Editing a nanobody against a STAS domain

The surface this nanobody covers is a helix and a neighboring strand of a STAS domain-containing protein from an unclassified Embleya. The helix displays an aromatic ring among several acidic side chains and an arginine, while the strand offers backbone and hydroxyl groups for hydrogen bonding.

The target sequence: MYSCPSFTVTTVLAASSAVITVSGEIDVDAVPELEFALDRCLDQRSGVIRLDLGAVRFCDCAGLSALLRARLRAYGLGSTLLLHDVPPAVARLLTLTETDELFERRVAAA

The starting nanobody: DVQLQASGGGSVQAGGSLRLSCVASQNIFIFDFMGWYRQVPGSQRERVALIGNTRIWYAGSVEGRFTISRDNAKNSIYLQMNNLKPEDSAVYYCRAQGSGDYWGQGTQVTVSS

Modelled complex:
């Protein structure tokens, strides 16, 4: 028996921006592929990198850590990482860890 | 459309070496990464080694024994597999990922005790 990978990523590059589309589960196993995609966006000097999370089914603390590291890396190289189409599972994790504001806006009041 | 052709599999004794090749039908510079995955029947495909323009990644189980490389002029990547173990026996698949996600046909590697 075999199955598709639990995490997939694709990257579309424009002149000064990029969209990284991810699907499946963001956990420790997703880290290598996400890092290669981010490398490509940063090598092209994308000023804004949009991470489309609409097809993400699951994200744990290791997955969140990977997203936070990606944001920090992008920021250090002069780029902005924005989250788009954030599903409930990821939104809940961002709220519980009080990291909402690091990506786009202030953490909403409870 | 992108096509990937993997080759170089075969049978060897434990401790032996093999070299896999994967040729892409297009310029490989356009991908975020290419790499090798392997699958034993009944299991999911697992990542073995990945290579991008500046980054290389290895699974812990193969680090130090396997070396991934690429040749942009030949649109190819390679996997040099040294000190092979029976646990390395699997079908090995080449993958390229960028704006699309492409897989080659597998090549069988068999390592006997």

Residues are numbered sequentially along each chain, with no antibody numbering scheme. All structures and effects on binding here are a prediction model's presumably reasonable guesses, and none has been measured.

At the start, the nanobody's Phe33, Leu50, Arg55 and Trp57 gather around the target's Phe36, while its Arg47, Arg55 and Arg95 pair with acids on the helix. Its Asp32 reaches the target's Thr11 and Arg40, and CDR3 runs beside the strand. Every edit is made in the nanobody, and each mutant is compared with the working design, the best one so far.

What does F33I/W57Y do in CDR1 and CDR2? It is predicted to diminish binding. Ile33 still lies against the target's Glu33 and Phe36, and Tyr57 against its Pro32 and Phe36. The partners are the same, but both side chains are smaller and may cover this patch less fully.

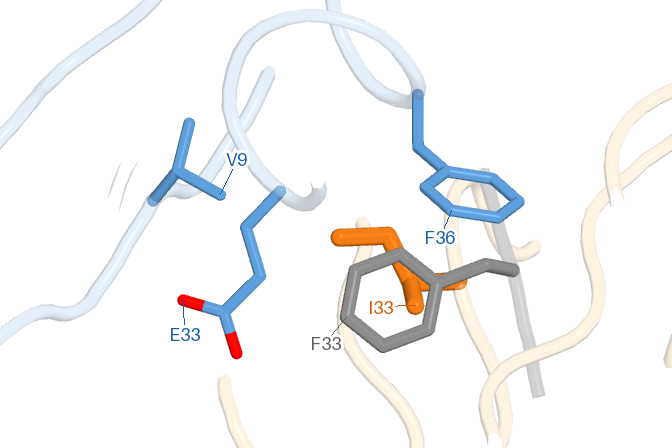
F33I beside target Glu33 and Phe36, with the old side chain in gray, the new one in orange and target residues in blue. In every panel, a dashed line is a polar contact in that particular model; the text counts only contacts that most of the models share.

How does the CDR1 pair F31E/D32E fare? Affinity is expected to fall sharply, and the mutant has no reliable placement on the target. Phe31 only grazes the target's Arg40, whereas Asp32 forms a salt bridge with it and a hydrogen bond to Thr11. Glutamate keeps that charge but may be too long for the geometry; losing the ring at 31 could also matter.

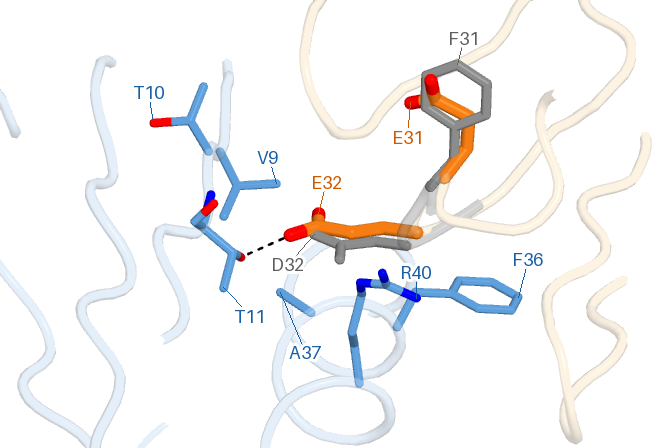
F31E/D32E near target Thr11, Ala37 and Arg40.

What about F31I/G52N/R95F, with an edit in each CDR? It is far inferior by the score, and its position is uncertain. Phenylalanine cannot replace the salt bridge from Arg95 to the target's Glu33, and asparagine adds bulk where Gly52 skims the target's Phe36. Any of the edits could contribute.

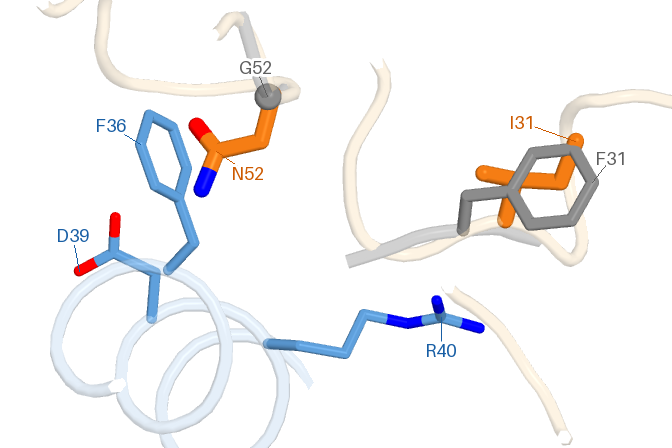
F31I and G52N near target Phe36, Asp39 and Arg40, overlaid on the working design's pose.

Where does R55H/Q97W lead? It is predicted to diminish binding greatly, with no dependable model of the complex. Arg55 in CDR2 bridges the target's Glu35 and Asp39, a job ill suited to a shorter, mostly neutral histidine. Tryptophan, meanwhile, brings a bulky ring to where Gln97 in CDR3 bonds to the backbone of target Val9.

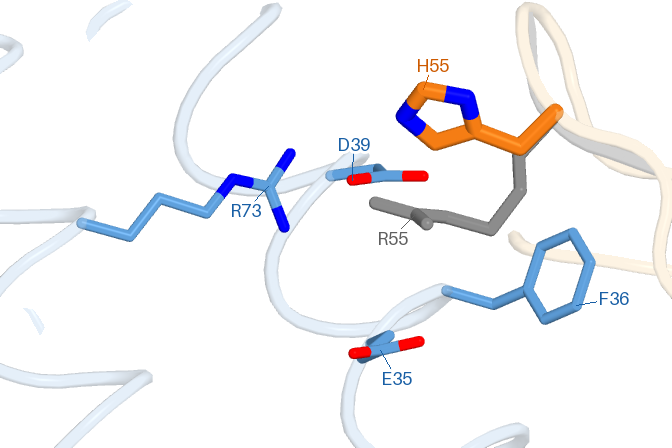
R55H near target Glu35, Phe36 and Asp39, overlaid on the working design's pose.

And F33I/R55K? This mutant is expected to reduce affinity. Ile33 keeps the phenylalanine's partners, while Lys55 retains the salt bridge to the target's Asp39 but loses the one to Glu35. Arginine's broad charged tip seems better able to span both acids, though the smaller residue at 33 may share the blame.

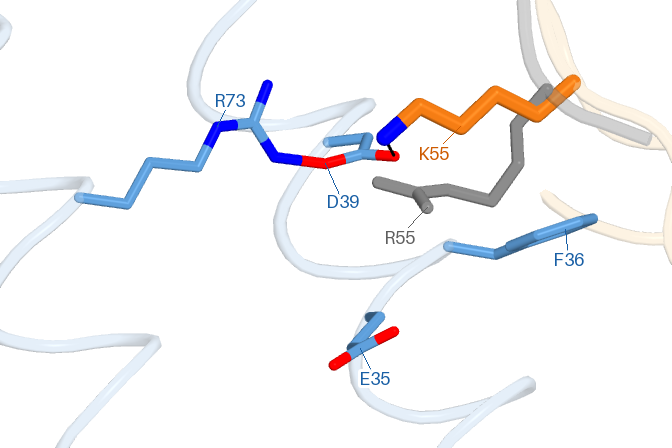
R55K among target Glu35, Phe36, Asp39 and Arg73.

What happens with F31I/F33I in CDR1? The result is inferior by the score. Ile31 makes no lasting contact, and Ile33 keeps the target's Phe36 but no longer rests on its Glu33. Between them, the nanobody's Asp32 loses its packing against target Ala37, suggesting that the rings help seat this loop.

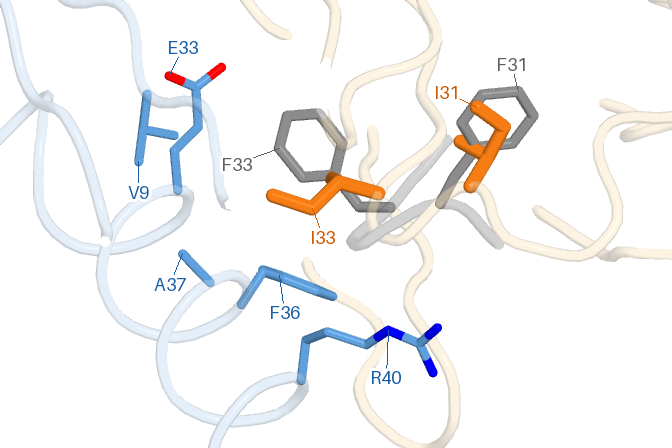
F31I/F33I near target Glu33, Phe36, Ala37 and Arg40.

How does F31M/F33L compare at the same positions? Predicted binding drops steeply, and the model cannot settle on an arrangement. Both replacements are hydrophobic, but neither has a flat aromatic face like the one Phe33 lays against the target's Glu33 and Phe36. Why this pair fares so much worse than the isoleucines is unclear.

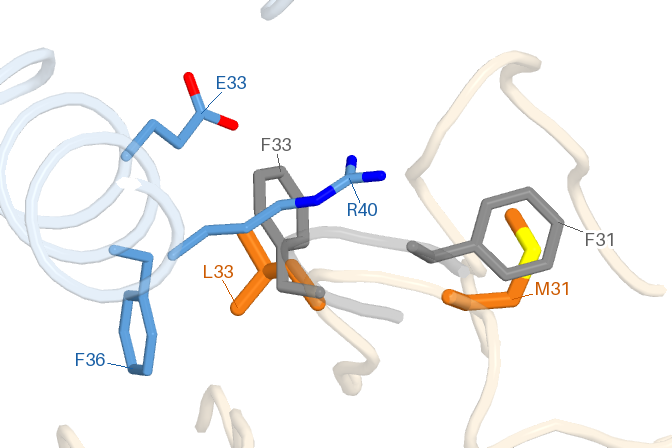
F31M/F33L near target Glu33, Phe36 and Arg40.

What comes of F33Y/Q97T? Expected affinity is about unchanged, so the starting sequence remains the working design. Tyr33 preserves the ring and its packing on the target's Glu33 and Phe36. Thr97 gives up the hydrogen bond to target Val9, while the nanobody's Asp32 gains packing on Thr11. Both edits appear tolerable, unless their effects cancel.

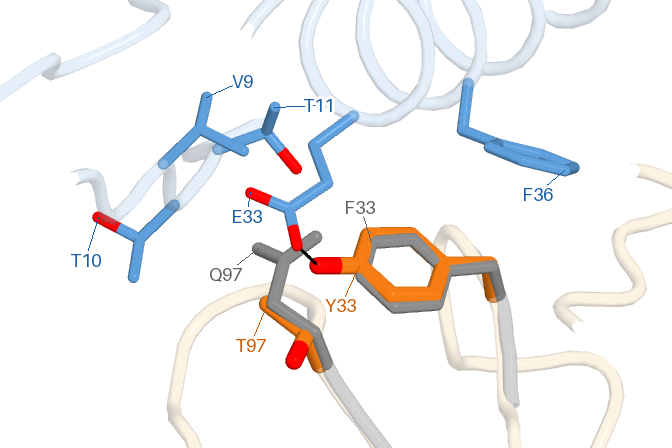
F33Y/Q97T beside target Val9, Glu33 and Phe36.

What is the effect of I30L/G52L/R55K across CDR1 and CDR2? It is far inferior by the score and yields no trustworthy pose. Ile30 bonds to the target's Arg40 through its backbone, which leucine could also do. Crowding near the target's Phe36 from Leu52, added to lysine's narrower grip on the acids, is a plausible explanation.

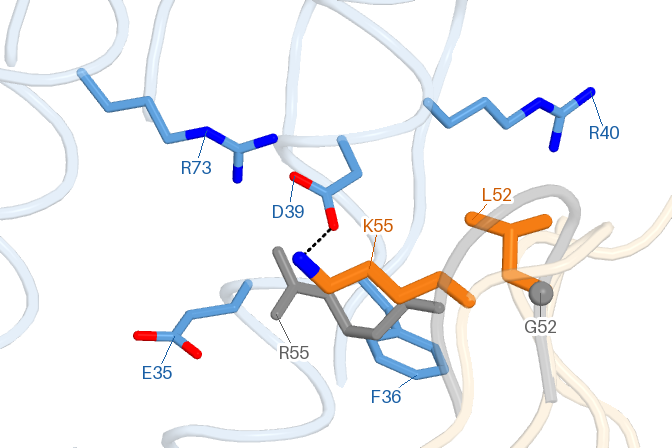
G52L and R55K near target Glu35, Phe36 and Asp39.

How about F31Y/F33L/R55Q? Affinity is expected to be much reduced, and the docking is unresolved. Glutamine removes the charge that pairs position 55 with the target's Glu35 and Asp39, and leucine removes a ring beside its Phe36. Tyr31 is the mildest edit chemically, but its effect cannot be separated.

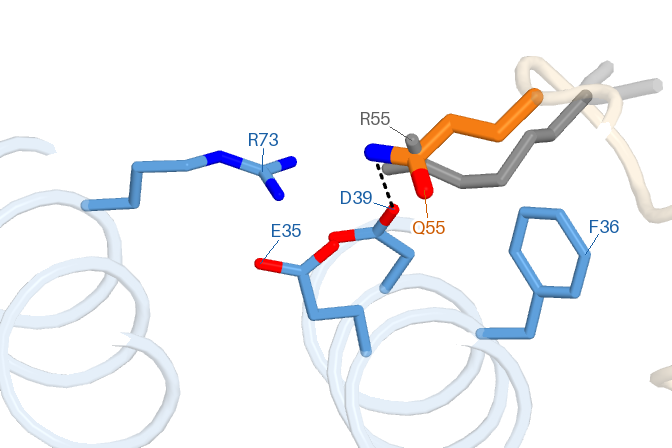
R55Q near target Glu35, Phe36, Asp39 and Arg73.

What does F33Y/R55H bring? It is predicted to diminish binding. Tyr33 adds a hydrogen bond to the target's Glu33, but the nanobody's Tyr37 loses its own. His55 trades the arginine's salt bridges for a hydrogen bond to target Asp39. Since Tyr33 appears tolerable in an earlier mutant, the histidine is the likelier cost.

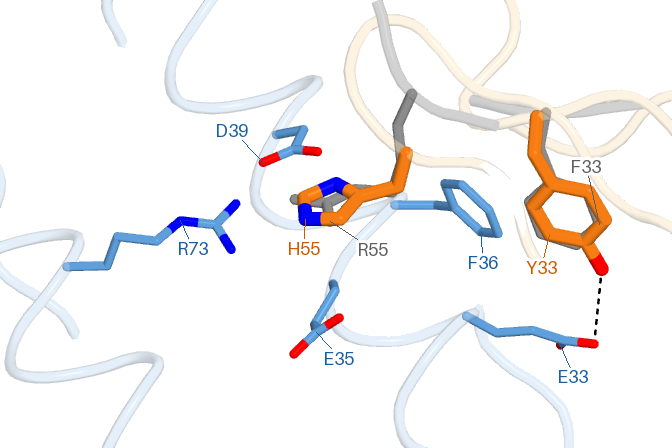
F33Y/R55H beside target Glu33, Glu35, Phe36 and Asp39.

And R55G/R95L/S99T, in CDR2 and CDR3? A large loss of affinity is expected, with no convincing pose. The mutant lacks the arginines that pair with the target's Glu33, Glu35 and Asp39, which probably leaves the acidic helix poorly matched. Ser99 has only a light touch on the target's Thr10 and Thr11.

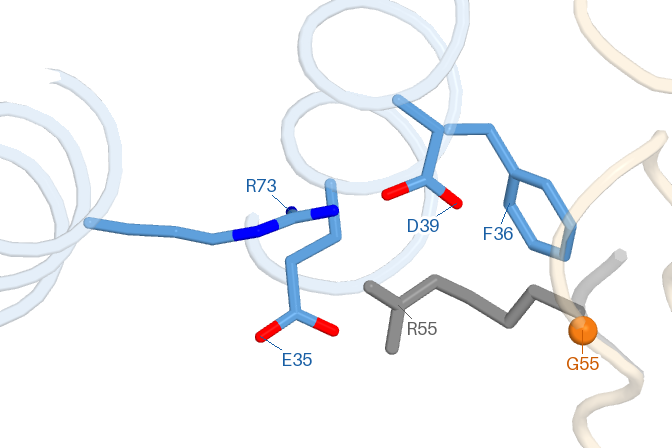
R55G near target Glu35, Phe36 and Asp39, overlaid on the working design's pose.

What follows from T54S/G98T, in the same loops? It is predicted to boost binding and becomes the working design. Ser54 brushes the target's Asp39, as threonine does, and also Asp43. Gly98's backbone hydrogen bond with target Thr11 gives way to a bond from Thr98 to Arg40. That new polar contact may help, though neither edit is tested alone.

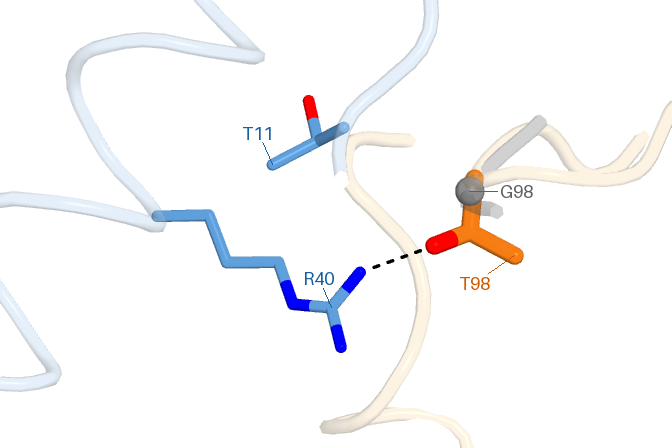
G98T with target Thr11 and Arg40.

How does I56T/T98I/S99T perform on this background? It is far inferior by the score, with no firm placement. Isoleucine lacks the hydroxyl that Thr98 can offer the target's Arg40, but that is only one possible cause. Threonine also adds a branch at 99, beside the target strand, and makes position 56 more polar near the target's Phe36.

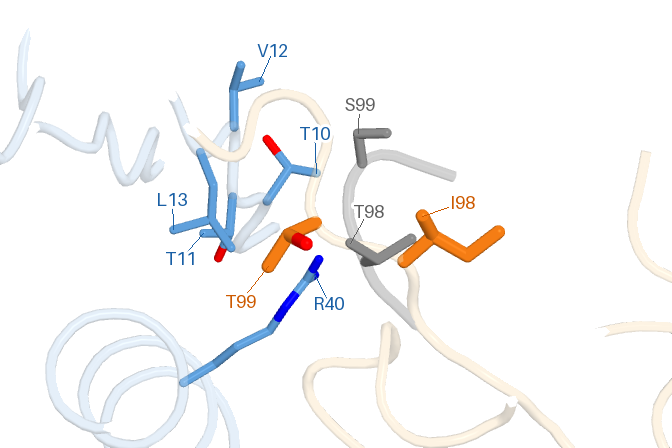
T98I and S99T near target Thr10, Thr11 and Arg40, overlaid on the working design's pose.

What about R95Y/D101Q in CDR3? It is expected to reduce affinity. Arg95's salt bridge to the target's Glu33 disappears, and tyrosine finds no stable partner. Gln101 reaches target Thr8, where the aspartate has no regular contact, but that packing apparently does not repay the lost charge pair.

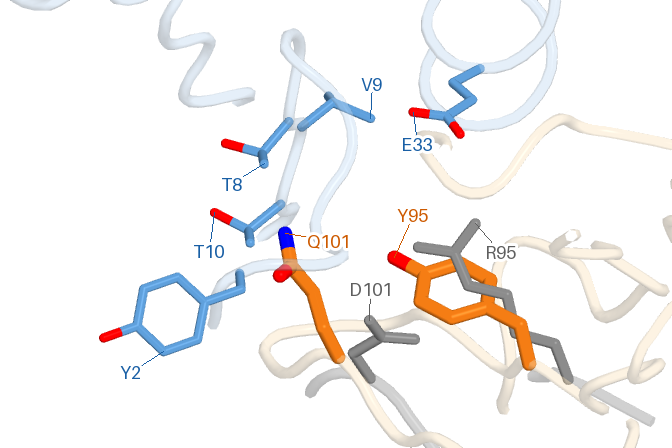
R95Y/D101Q near target Thr8 and Glu33.

Where does F29L/F33L leave things? Binding is predicted to diminish severely, and the pose becomes uncertain. CDR1 loses a ring that skirts the target's Arg40 and another that lies on its Glu33 and Phe36. Every mutant with Leu33 fares this way, which casts suspicion on it, although it always comes with other edits.

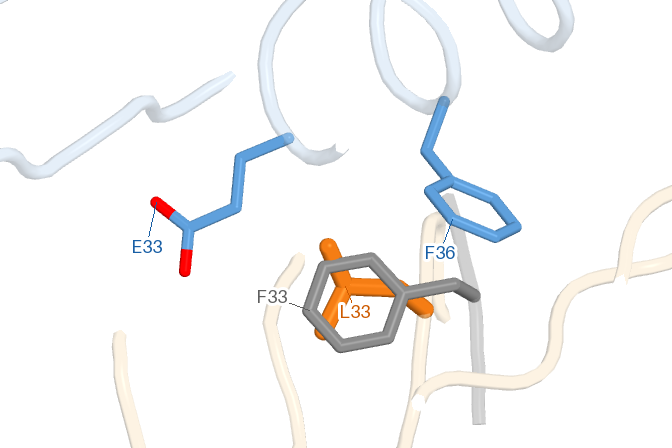
F33L beside target Glu33 and Phe36.

What does N53A/Q97K do in CDR2 and CDR3? It is expected to enhance affinity, and both edits enter the working design. Ala53, like asparagine, only grazes the target's Asp43, and Lys97 keeps glutamine's bond to the backbone of target Val9. The nanobody's Arg47 even loses its salt bridge to Glu33. The contacts do not explain the gain, though added positive charge may suit this acidic surface.

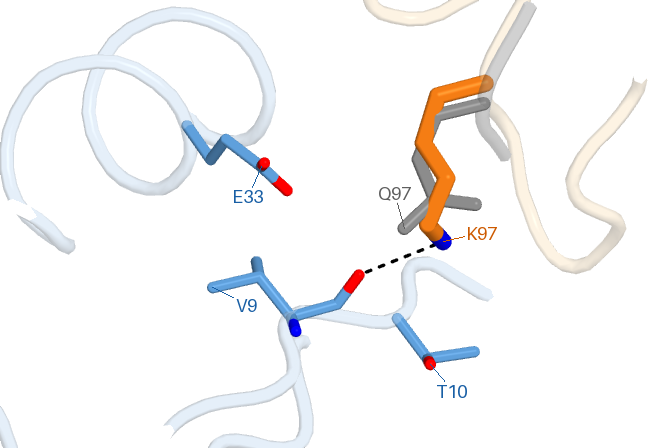
Q97K near target Val9, Thr10 and Glu33.

How does I51R/A53S/T98G turn out? It is superior by the score and takes over as the working design. Ser53 hydrogen-bonds to the target's Asp43, which alanine's side chain cannot do. Arg51 adds positive charge while only brushing target Phe36, as isoleucine does. By now Thr98 merely skims the target's Arg40, so restoring glycine probably costs little. The serine's bond is an appealing explanation, but it is not isolated.

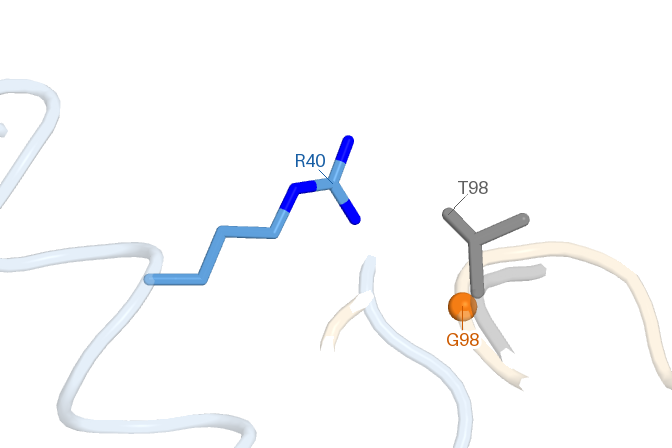
T98G beside target Arg40.

And D32H/K97Q, in CDR1 and CDR3? It is predicted to diminish binding greatly. His32 packs widely across the target's strand and helix, but loses aspartate's hydrogen bond to Thr11 and salt bridge to Arg40. The nanobody's Ile30 also loses its backbone bond to Arg40. Gln97 still bonds to target Val9, so the missing aspartate is the likelier cause, though dropping lysine may contribute.

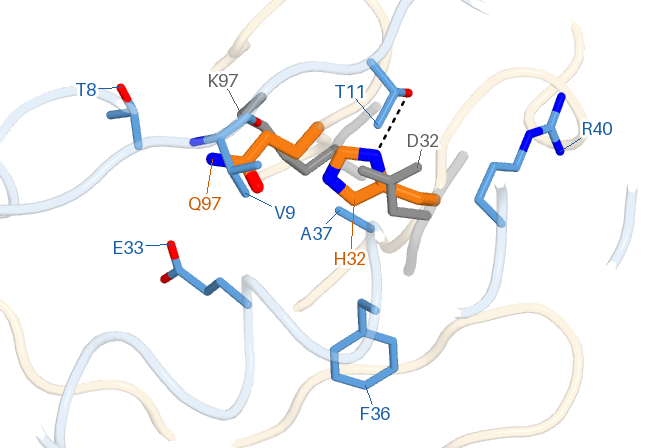
D32H/K97Q near target Val9, Thr11, Phe36 and Arg40.

The best design overall is therefore the working design reached with I51R/A53S/T98G. It differs from the start by I51R/N53S/T54S/Q97K, is far superior to it by the score, and has a confidently modelled interface.

Its sequence: DVQLQASGGGSVQAGGSLRLSCVASQNIFIFDFMGWYRQVPGSQRERVALRGSSRIWYAGSVEGRFTISRDNAKNSIYLQMNNLKPEDSAVYYCRAKGSGDYWGQGTQVTVSS

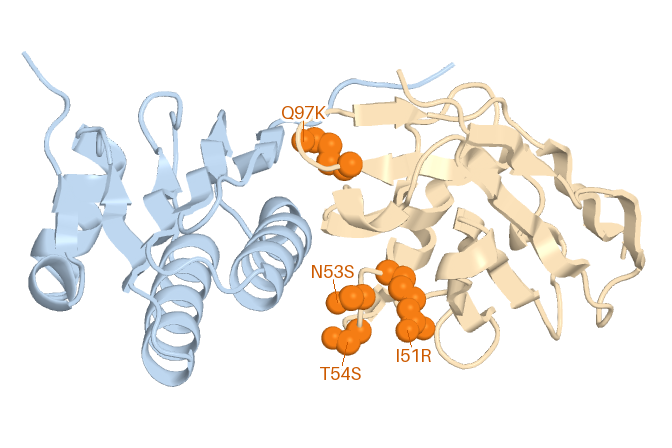
The whole final complex, with the target in pale blue, the nanobody in pale orange and side chains that differ from the start as orange spheres.

Against this target, the predictions favor a hydrophobic cover for the helix, bordered by matching charges. The nanobody's Phe33, Leu50 and Trp57 supply the cover around the target's Phe36, and position 33 appears to need an aromatic ring. They also favor arginine at 55 for the target's Glu35 and Asp39, arginine at 95 for its Glu33, and aspartate at 32 to link its Thr11 and Arg40.

Around that core, the best model has the backbone of nanobody residues 29 and 30 bonded to the target's Arg40, and Arg47 bonded to the backbone of its Asp29. Ser53 offers a small hydrogen bond donor to target Asp43, and Lys97 a long one to the backbone of Val9.

The predictions discourage aliphatic residues at 33, replacing Asp32, Arg55 or Arg95, and perhaps enlarging Gly52 or removing Phe31. All these edits come in combinations, so the warnings are inferences. The predicted gains come from retaining the central rings and charges while adjusting CDR2 and CDR3 around them.